# A helical minibinder against PhnH

The target was PhnH, a subunit of alpha-D-ribose 1-methylphosphonate 5-triphosphate synthase: MAHSLTPTVDDTRTNATFEDLMWALSRPGQPRDMSEEGFWSLAESLLDRECSFHCEDDASLSSVLTATGARPAPLAEADYVFAAIDSAEKLKVLASLRIGSLAYPDDAATLFAPARLGSGQRLRLSGPGIRDSITIDIDGVDPAFWQMRARAIRYPLGWDLYLVDGKRLLGIPRSTKIEVL

The starting binder had 68 residues: MDEEEFQILKLLAYAIRYLSKQGVIINFNLLFEIAKKFFPDVPDEKIKSVVEKAIDRYIDKYKDYLKR

Computed backbone of the complex, before any changes:
Amino acid sequence: MAHSLTPTVDDTRTNATFEDLMWALSRPGQPRDMSEEGFWSLAESLLDRECSFHCEDDASLSSVLTATGARPAPLAEADYVFAAIDSAEKLKVLASLRIGSLAYPDDAATLFAPARLGSGQRLRLSGPGIRDSITIDIDGVDPAFWQMRARAIRYPLGWDLYLVDGKRLLGIPRSTKIEVL
Amino acid sequence: MDEEEFQILKLLAYAIRYLSKQGVIINFNLLFEIAKKFFPDVPDEKIKSVVEKAIDRYIDKYKDYLKR
């Protein structure tokens, strides 16, 4: 039955965004072009009534997230967190992101944050999904964020990051090591 | 579980939830093919091990999607 279903425009868009998320997760540091604006498409693909979200200071995105059926939650309890990371004040609240437990380290937050890719602070990334290393430039992120991230991750505990620049998506899972150059 | 296996597990968790929402029948072979698509350089034995863990951990969590 599933193979006989005719896709709709919404189904095709959601499948493409889901595939982009998987590519970005499996290829950390490589920007992935999406067919739609990132946060809206990501919300539709990932969220449903079985998960929770926290959205900082974006009423229109919050409305989209609510329409998925997902439950709004405090940042410390949310599965998916949507928040800018471009100032020290914004970084302070991220200290409470869920990092999972030793029994279930994957039961942790996923952070989606806006950024500008291709300019700004130069980073060298390494780890699973990266052959040797990759160098990228990222702007729109407070300089203290990368140190905060490094301190938050106690592998296998930690949270995962996606950066969104319009239609571009960049995955930085907790297993990716970052060196500020 | 090493970092590579965990990254595969995270991908499979997303895949299981998404595909369950779409009403797709999920089994070992489907998850194996998905994992190989995104991690083609990872040895098959390692992929198999992670797929088994994903099934054990996530299939029951998301099976209610099939009732919709």

The site included a largely nonpolar helical face of the target (F18, M22, W23, L25) and an acidic stretch (E44, D48, E50). Target loops added prolines (P105, P128, P173) and polar side chains (D106, Y155, R174, S175). Binder helix 1 made most of the contacts, with others from helices 2 and 3.

All structures and changes in binding described here were predicted by computation, and none was measured. Each mutant was built on and compared with the reference, meaning the best design up to that point, initially the starting binder. Replacements always refer to the binder.

## Polar contacts of helices 1 and 3

The first mutant was E3A/Y18F/Y65F. Binder E3 had formed a salt bridge with target K177, while binder Y18 and Y65 had hydrogen-bonded to the target's N15 backbone and D48, respectively. Predicted affinity was about the same. The new ring at 18 still lay against target T14, N15 and F18, but all three polar links were gone and binder F65 had no stable partner. Those links appeared dispensable.

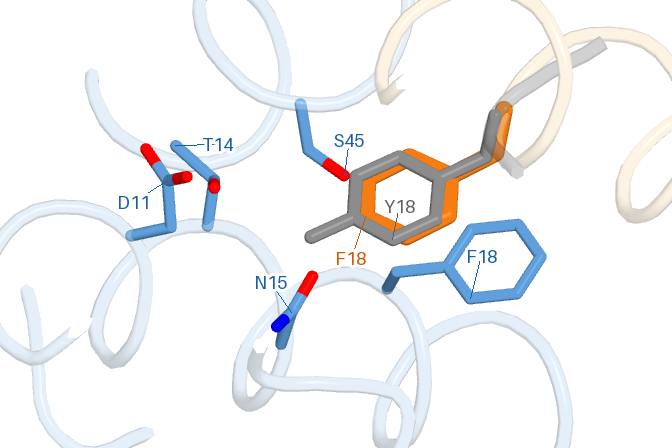
Y18F beside target T14, N15 and F18, with the old side chain in gray, the new one in orange and target residues in blue. In every panel, a dashed line is a polar contact in that particular model; the description keeps to bonds found in a majority of the models.

E3A was then made alone, removing the glutamate that had touched target P128, Y155, S175 and K177. Again, predicted affinity hardly moved. Alanine kept the contacts with P128 and Y155, including a backbone hydrogen bond to the latter. The lost salt bridge probably added little, as is common when water competes for the charges.

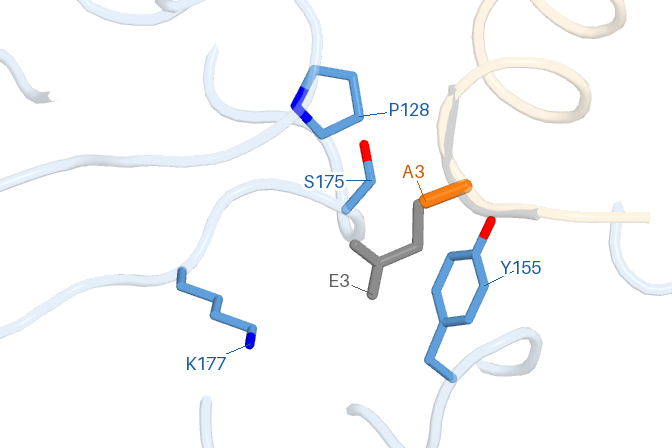
E3A with target P128, Y155, S175 and K177.

## Helix 2, the C-terminus and helix 1

F38V replaced a helix 2 ring that had rested on target E19, M22 and W23. Predicted affinity was lower. Valine kept W23 and the backbone hydrogen bond to target R27, and touched target L5, but no longer reached E19 or M22. Binder Y14 also shifted from target M22 to F18. The short, branched side chain likely left the methionine poorly covered.

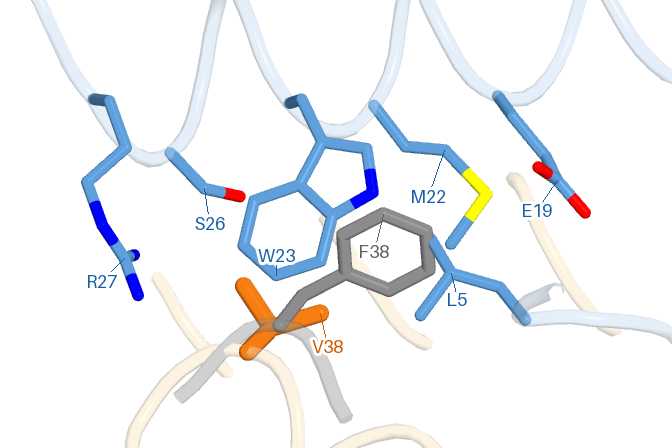
F38V among target L5, E19, M22, W23 and R27.

At the C-terminus, R68D reversed the charge of a residue that had only grazed target R49 and E50. The mutant was level with the reference in predicted affinity. Aspartate made no lasting contact, suggesting that this end of the chain contributed little.

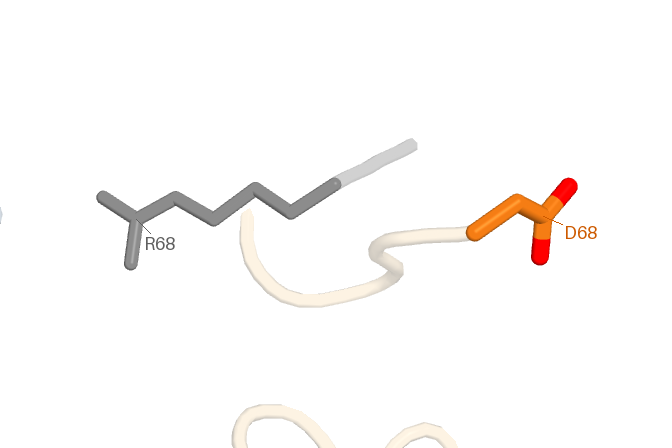
R68D, with the old binder laid onto the new pose and no target residue near enough to draw.

F6Q/R17I/F38V combined the valine at 38 with two helix 1 replacements. Binder F6 had sat among target P105, D106, Y155 and R174. Binder R17 had paired with target D48 and hydrogen-bonded to Y80 and the L46 backbone. This combination had lower predicted affinity. Glutamine touched target R174 and bonded to the P156 backbone, isoleucine scarcely reached the target, and valine again missed M22. F38V had been unfavorable alone, so the cost of the other two could not be separated.

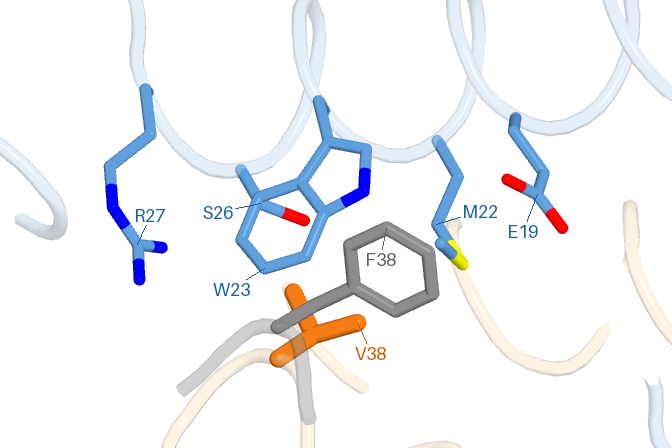
F38V in the triple mutant, with target E19, M22, W23 and R27.

F38Y added a hydroxyl to the ring that had lain against target E19, M22 and W23. Predicted affinity was essentially unchanged, and the starting binder remained the reference. Tyrosine lost E19 but kept M22, W23 and the backbone bond to target R27. Set beside valine, this suggested that a ring large enough to reach M22 mattered more than contact with E19.

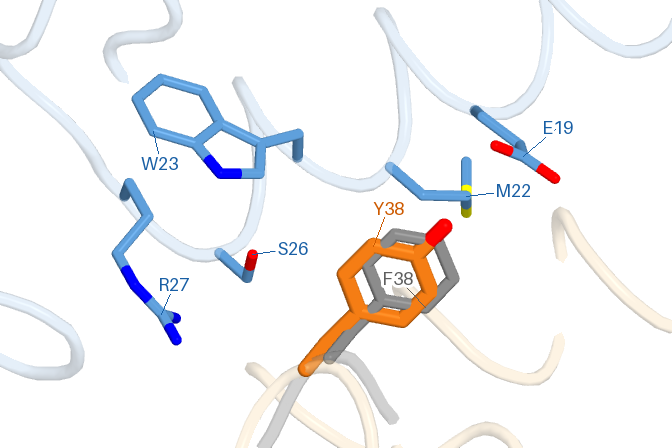
F38Y against target E19, M22, W23 and R27.

## The N-terminal part of helix 1 and outlying positions

Q7L replaced a helix 1 glutamine that had touched target P128 and hydrogen-bonded to S175 and the L25 backbone. Predicted affinity was much higher, and this mutant became the reference. Leucine nestled among target L25, P128 and P173. Elsewhere, binder M1 gained a backbone bond to target Y155, binder K61 paired with target D107, and binder R17 lost its bond to target L46. A recess lined by leucine and prolines probably suited a hydrocarbon better than an amide, whose hydrogen bonds may barely have repaid the cost of shedding water.

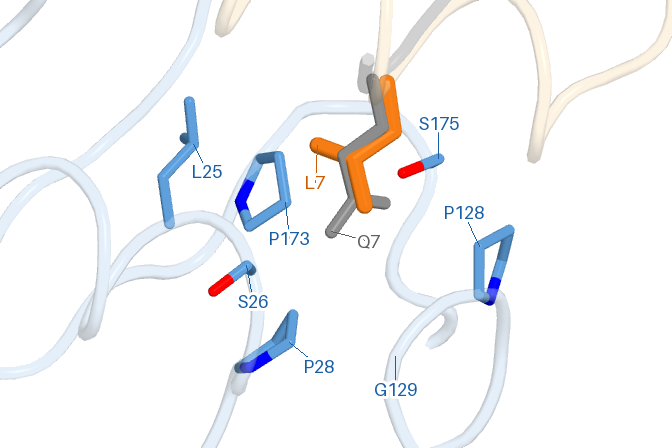
Q7L among target L25, P128, P173 and S175.

With L7 carried forward, E33F changed a helix 2 residue that had no regular target partner. No appreciable shift in predicted affinity followed. The phenylalanine found no partner either, although binder A15 now touched target F18. Added nonpolar surface seemingly did little without something to cover.

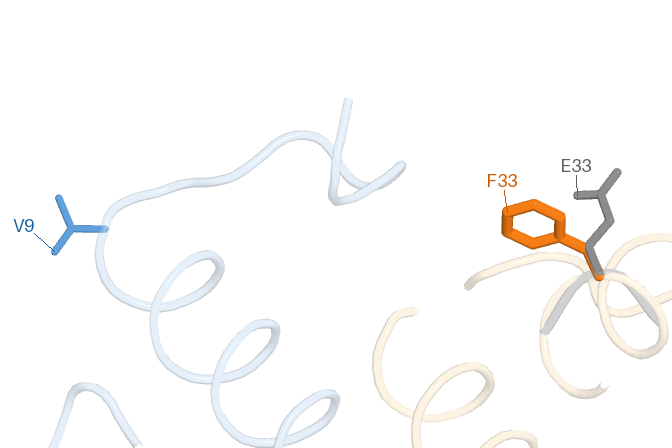
E33F with target V9.

E3P put proline at the start of helix 1, where glutamate had contacted target P128, Y155 and K177. Predicted affinity stayed close to that of the reference. Proline kept P128 and Y155, while the salt bridge and binder M1's bond to target Y155 disappeared. The first turn of a helix often accommodates proline, which may explain the tolerance.

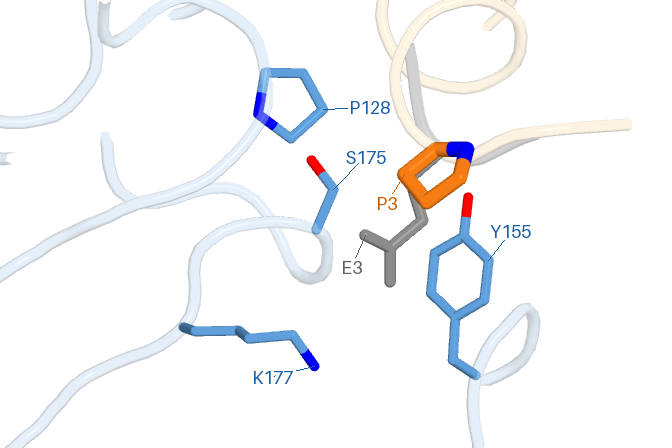
E3P near target P128, Y155 and K177.

E3Q/I25V/R68D altered that same glutamate and two loop residues. Binder I25 had brushed target H3 and S4, and in this reference binder R68 had a salt bridge to target E50. The result was a similar predicted affinity. Glutamine lay against target P128, Y155 and S175, valine skimmed target P7, and aspartate was disengaged. Neither terminal salt bridge seemed necessary.

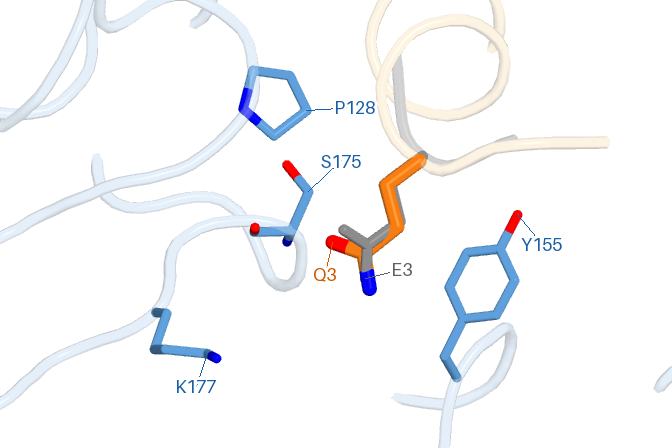
E3Q alongside target P128, Y155, S175 and K177.

In D2V/F6S/L30H, the original aspartate had made a backbone hydrogen bond to target Y155, the phenylalanine had packed against target P105, Y155 and R174, and the helix 2 leucine had no consistent target contact. Predicted affinity was much lower. Serine hydrogen-bonded to Y155 but replaced none of the ring's packing, binder positions 1 and 2 lost their backbone bonds, and H30 stayed off the target. Loss of the ring was a plausible cause, though no mutant isolated it, and the other replacements could have disturbed the N-terminus or the binder's fold.

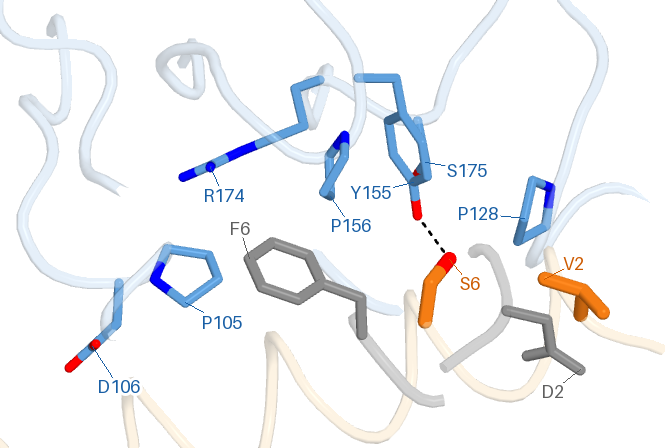
F6S and D2V with target P105, D106, Y155 and R174.

## The target's helical face and acidic patches

V24E/F38Y/Y65F changed a loop valine with no stable target contact, the ring on target E19, M22 and W23, and a tyrosine then leaning on target R49 and E50. Predicted affinity was little different. Binder Y38 held M22 and W23 as before, while binder E24 and F65 did not engage the target. This fitted a need for a ring at 38 and a minor role for position 65.

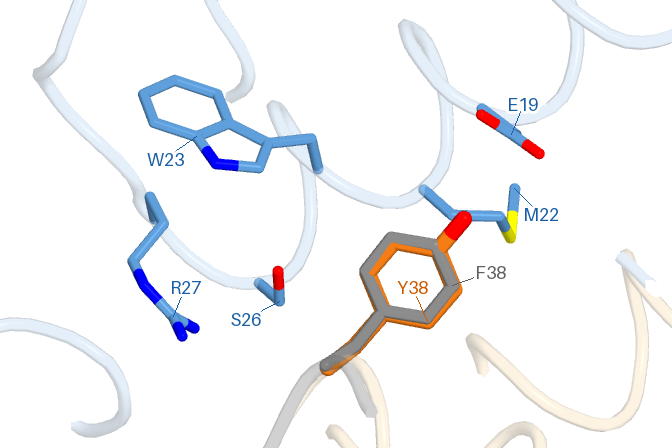
F38Y in the triple mutant, beside target M22, W23 and R27.

R17H/Y18F/R57E came next. Binder R17 had paired with target D48, binder Y18 had contacted target N15 and F18, and binder R57 had lightly touched the target loop from A103 to P105. Predicted affinity held roughly steady. Histidine hydrogen-bonded to D48, and the new phenylalanine lay on target T14, N15 and F18. Binder E57 sat near the like charge of target D106, so any repulsion was presumably small or offset by the other replacements.

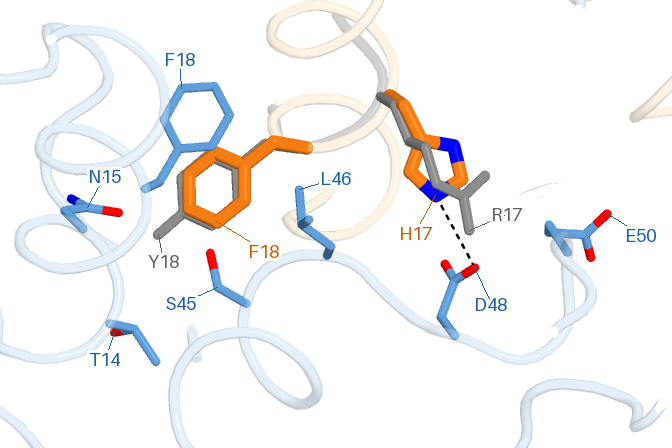
Y18F and R17H with target T14, N15, F18, D48 and E50.

A15V/R17H/F38Y replaced an alanine that had hardly reached target F18, the arginine paired with target D48, and the ring over target E19, M22 and W23. The mutant had higher predicted affinity and became the reference, with all three replacements carried forward. Binder V15 packed against target F18 and M22, binder H17 bonded to target D48 and touched E50 and C51, and binder Y38 kept target M22 and W23. Binder L11 also gained target L25, while helix 3 lost some contacts. Fuller coverage of the nonpolar face was a reasonable explanation, since F38Y and R17H had appeared in neutral mutants. A15V was never tested alone, however, so the gain belonged to the combination.

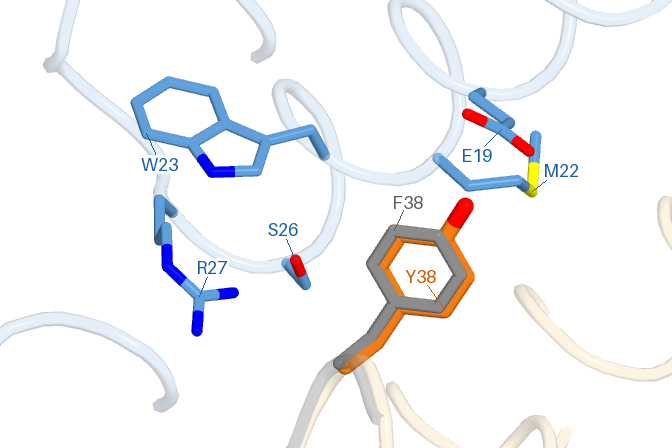
F38Y, made together with A15V and R17H, near target M22, W23 and R27.

K37R exchanged the helix 2 lysine that had formed a salt bridge with target E19. Predicted affinity was comparable to that of the reference. Arginine only skimmed target E19 and R27, and binder Y58 gained a hydrogen bond to target D106. The original charge pair was probably worth little, or its loss was compensated.

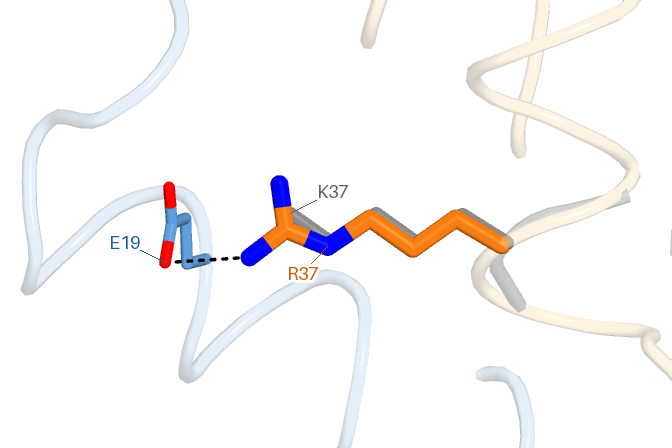
K37R beside target E19.

On helix 3, K61R replaced a lysine in marginal contact with target D106. This left predicted affinity about where it had been. Arginine formed a salt bridge with target D107, but the attraction may have been cancelled by the cost of desolvating and ordering a flexible side chain.

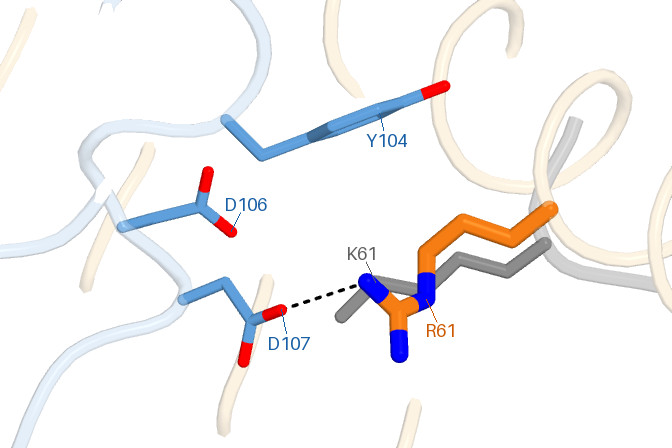
K61R near target Y104, D106 and D107.

## Along the binding face of helix 1

L11F enlarged a residue that had packed against target M22 and L25. There was no clear change in predicted affinity. Phenylalanine touched the same residues, while binder Y58 gained a bond to target D106 and binder K37 lost its pairing with target E19. The site apparently had room for a ring but offered it no additional partner.

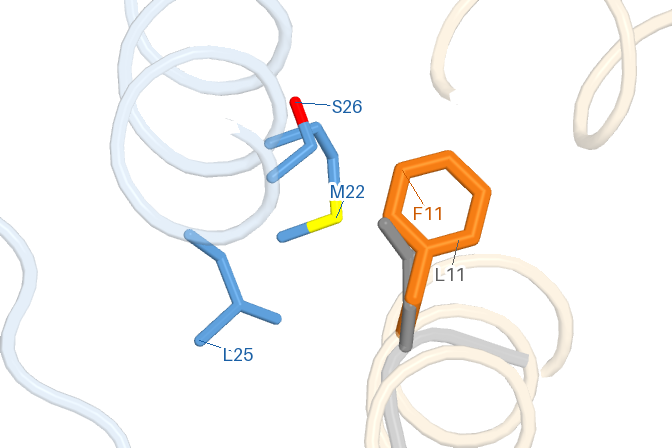
L11F against target M22, L25 and S26.

L7E/L11M/K21E replaced the leucine among target L25, P128 and P173, the leucine on target M22 and L25, and a lysine hydrogen-bonded to the target backbone at E44, S45 and L47. Predicted affinity was lower. Binder E7 bonded to target S175 but lost L25, binder M11 lay on target M22 and S26, and binder E21 lost the backbone bonds and faced the like charges of target D48 and E50. Binder M1 and D2 also released target Y155. Charge in a nonpolar recess and repulsion at the acidic stretch were both likely costs, although their shares were unresolved.

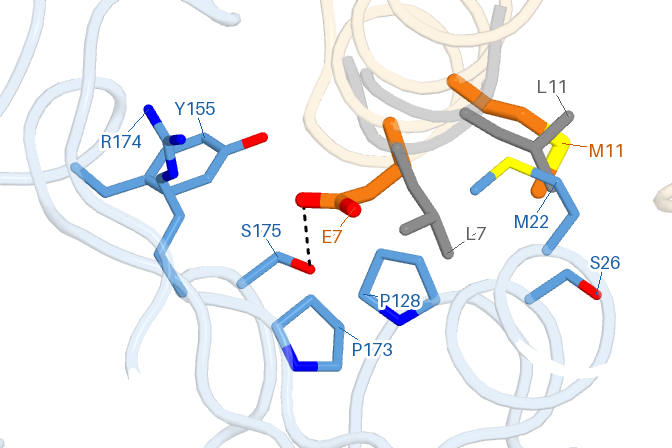
L7E and L11M with target M22, S26, P128, P173 and S175.

## The whole interface

The best design was Q7L/A15V/R17H/F38Y, whose predicted affinity was much higher than that of the starting binder: MDEEEFLILKLLAYVIHYLSKQGVIINFNLLFEIAKKYFPDVPDEKIKSVVEKAIDRYIDKYKDYLKR

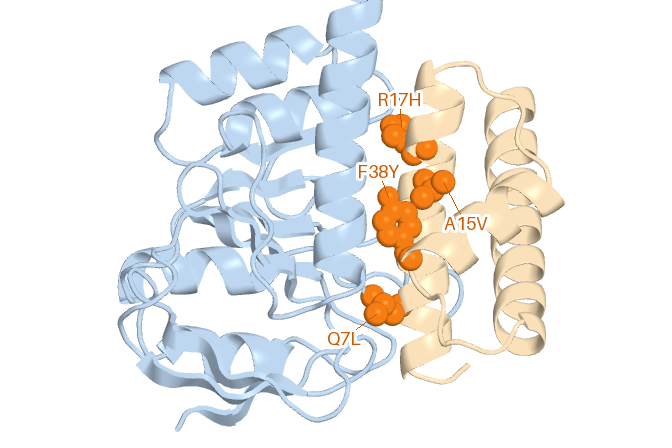
The final complex, with the target in pale blue, the binder in pale orange and the side chains changed by Q7L/A15V/R17H/F38Y as orange spheres.

The predictions favored nonpolar packing along binder helix 1. The clearest case was leucine at 7, against target L25, P128 and P173. The target's helical face was covered by leucine or phenylalanine at 11, the unvaried tyrosine at 14, valine at 15 and either tyrosine or phenylalanine at 18, with support for the valine coming only from a combined mutant. On helix 2, phenylalanine or tyrosine at 38 spanned target M22 and W23.

Combined mutants also argued for keeping phenylalanine at 6 and the N-terminal backbone bonds to target Y155. At the acidic stretch, they favored lysine at 21 and a hydrogen-bond donor, histidine or arginine, at 17. Peripheral salt bridges from binder positions 3, 37, 61 and 68 came and went with little predicted effect.

By these predictions, the change most clearly to avoid was shortening the ring at 38 to valine. With less certainty about the individual causes, they also disfavored a small or polar residue at 6 and acidic side chains at 7 and 21.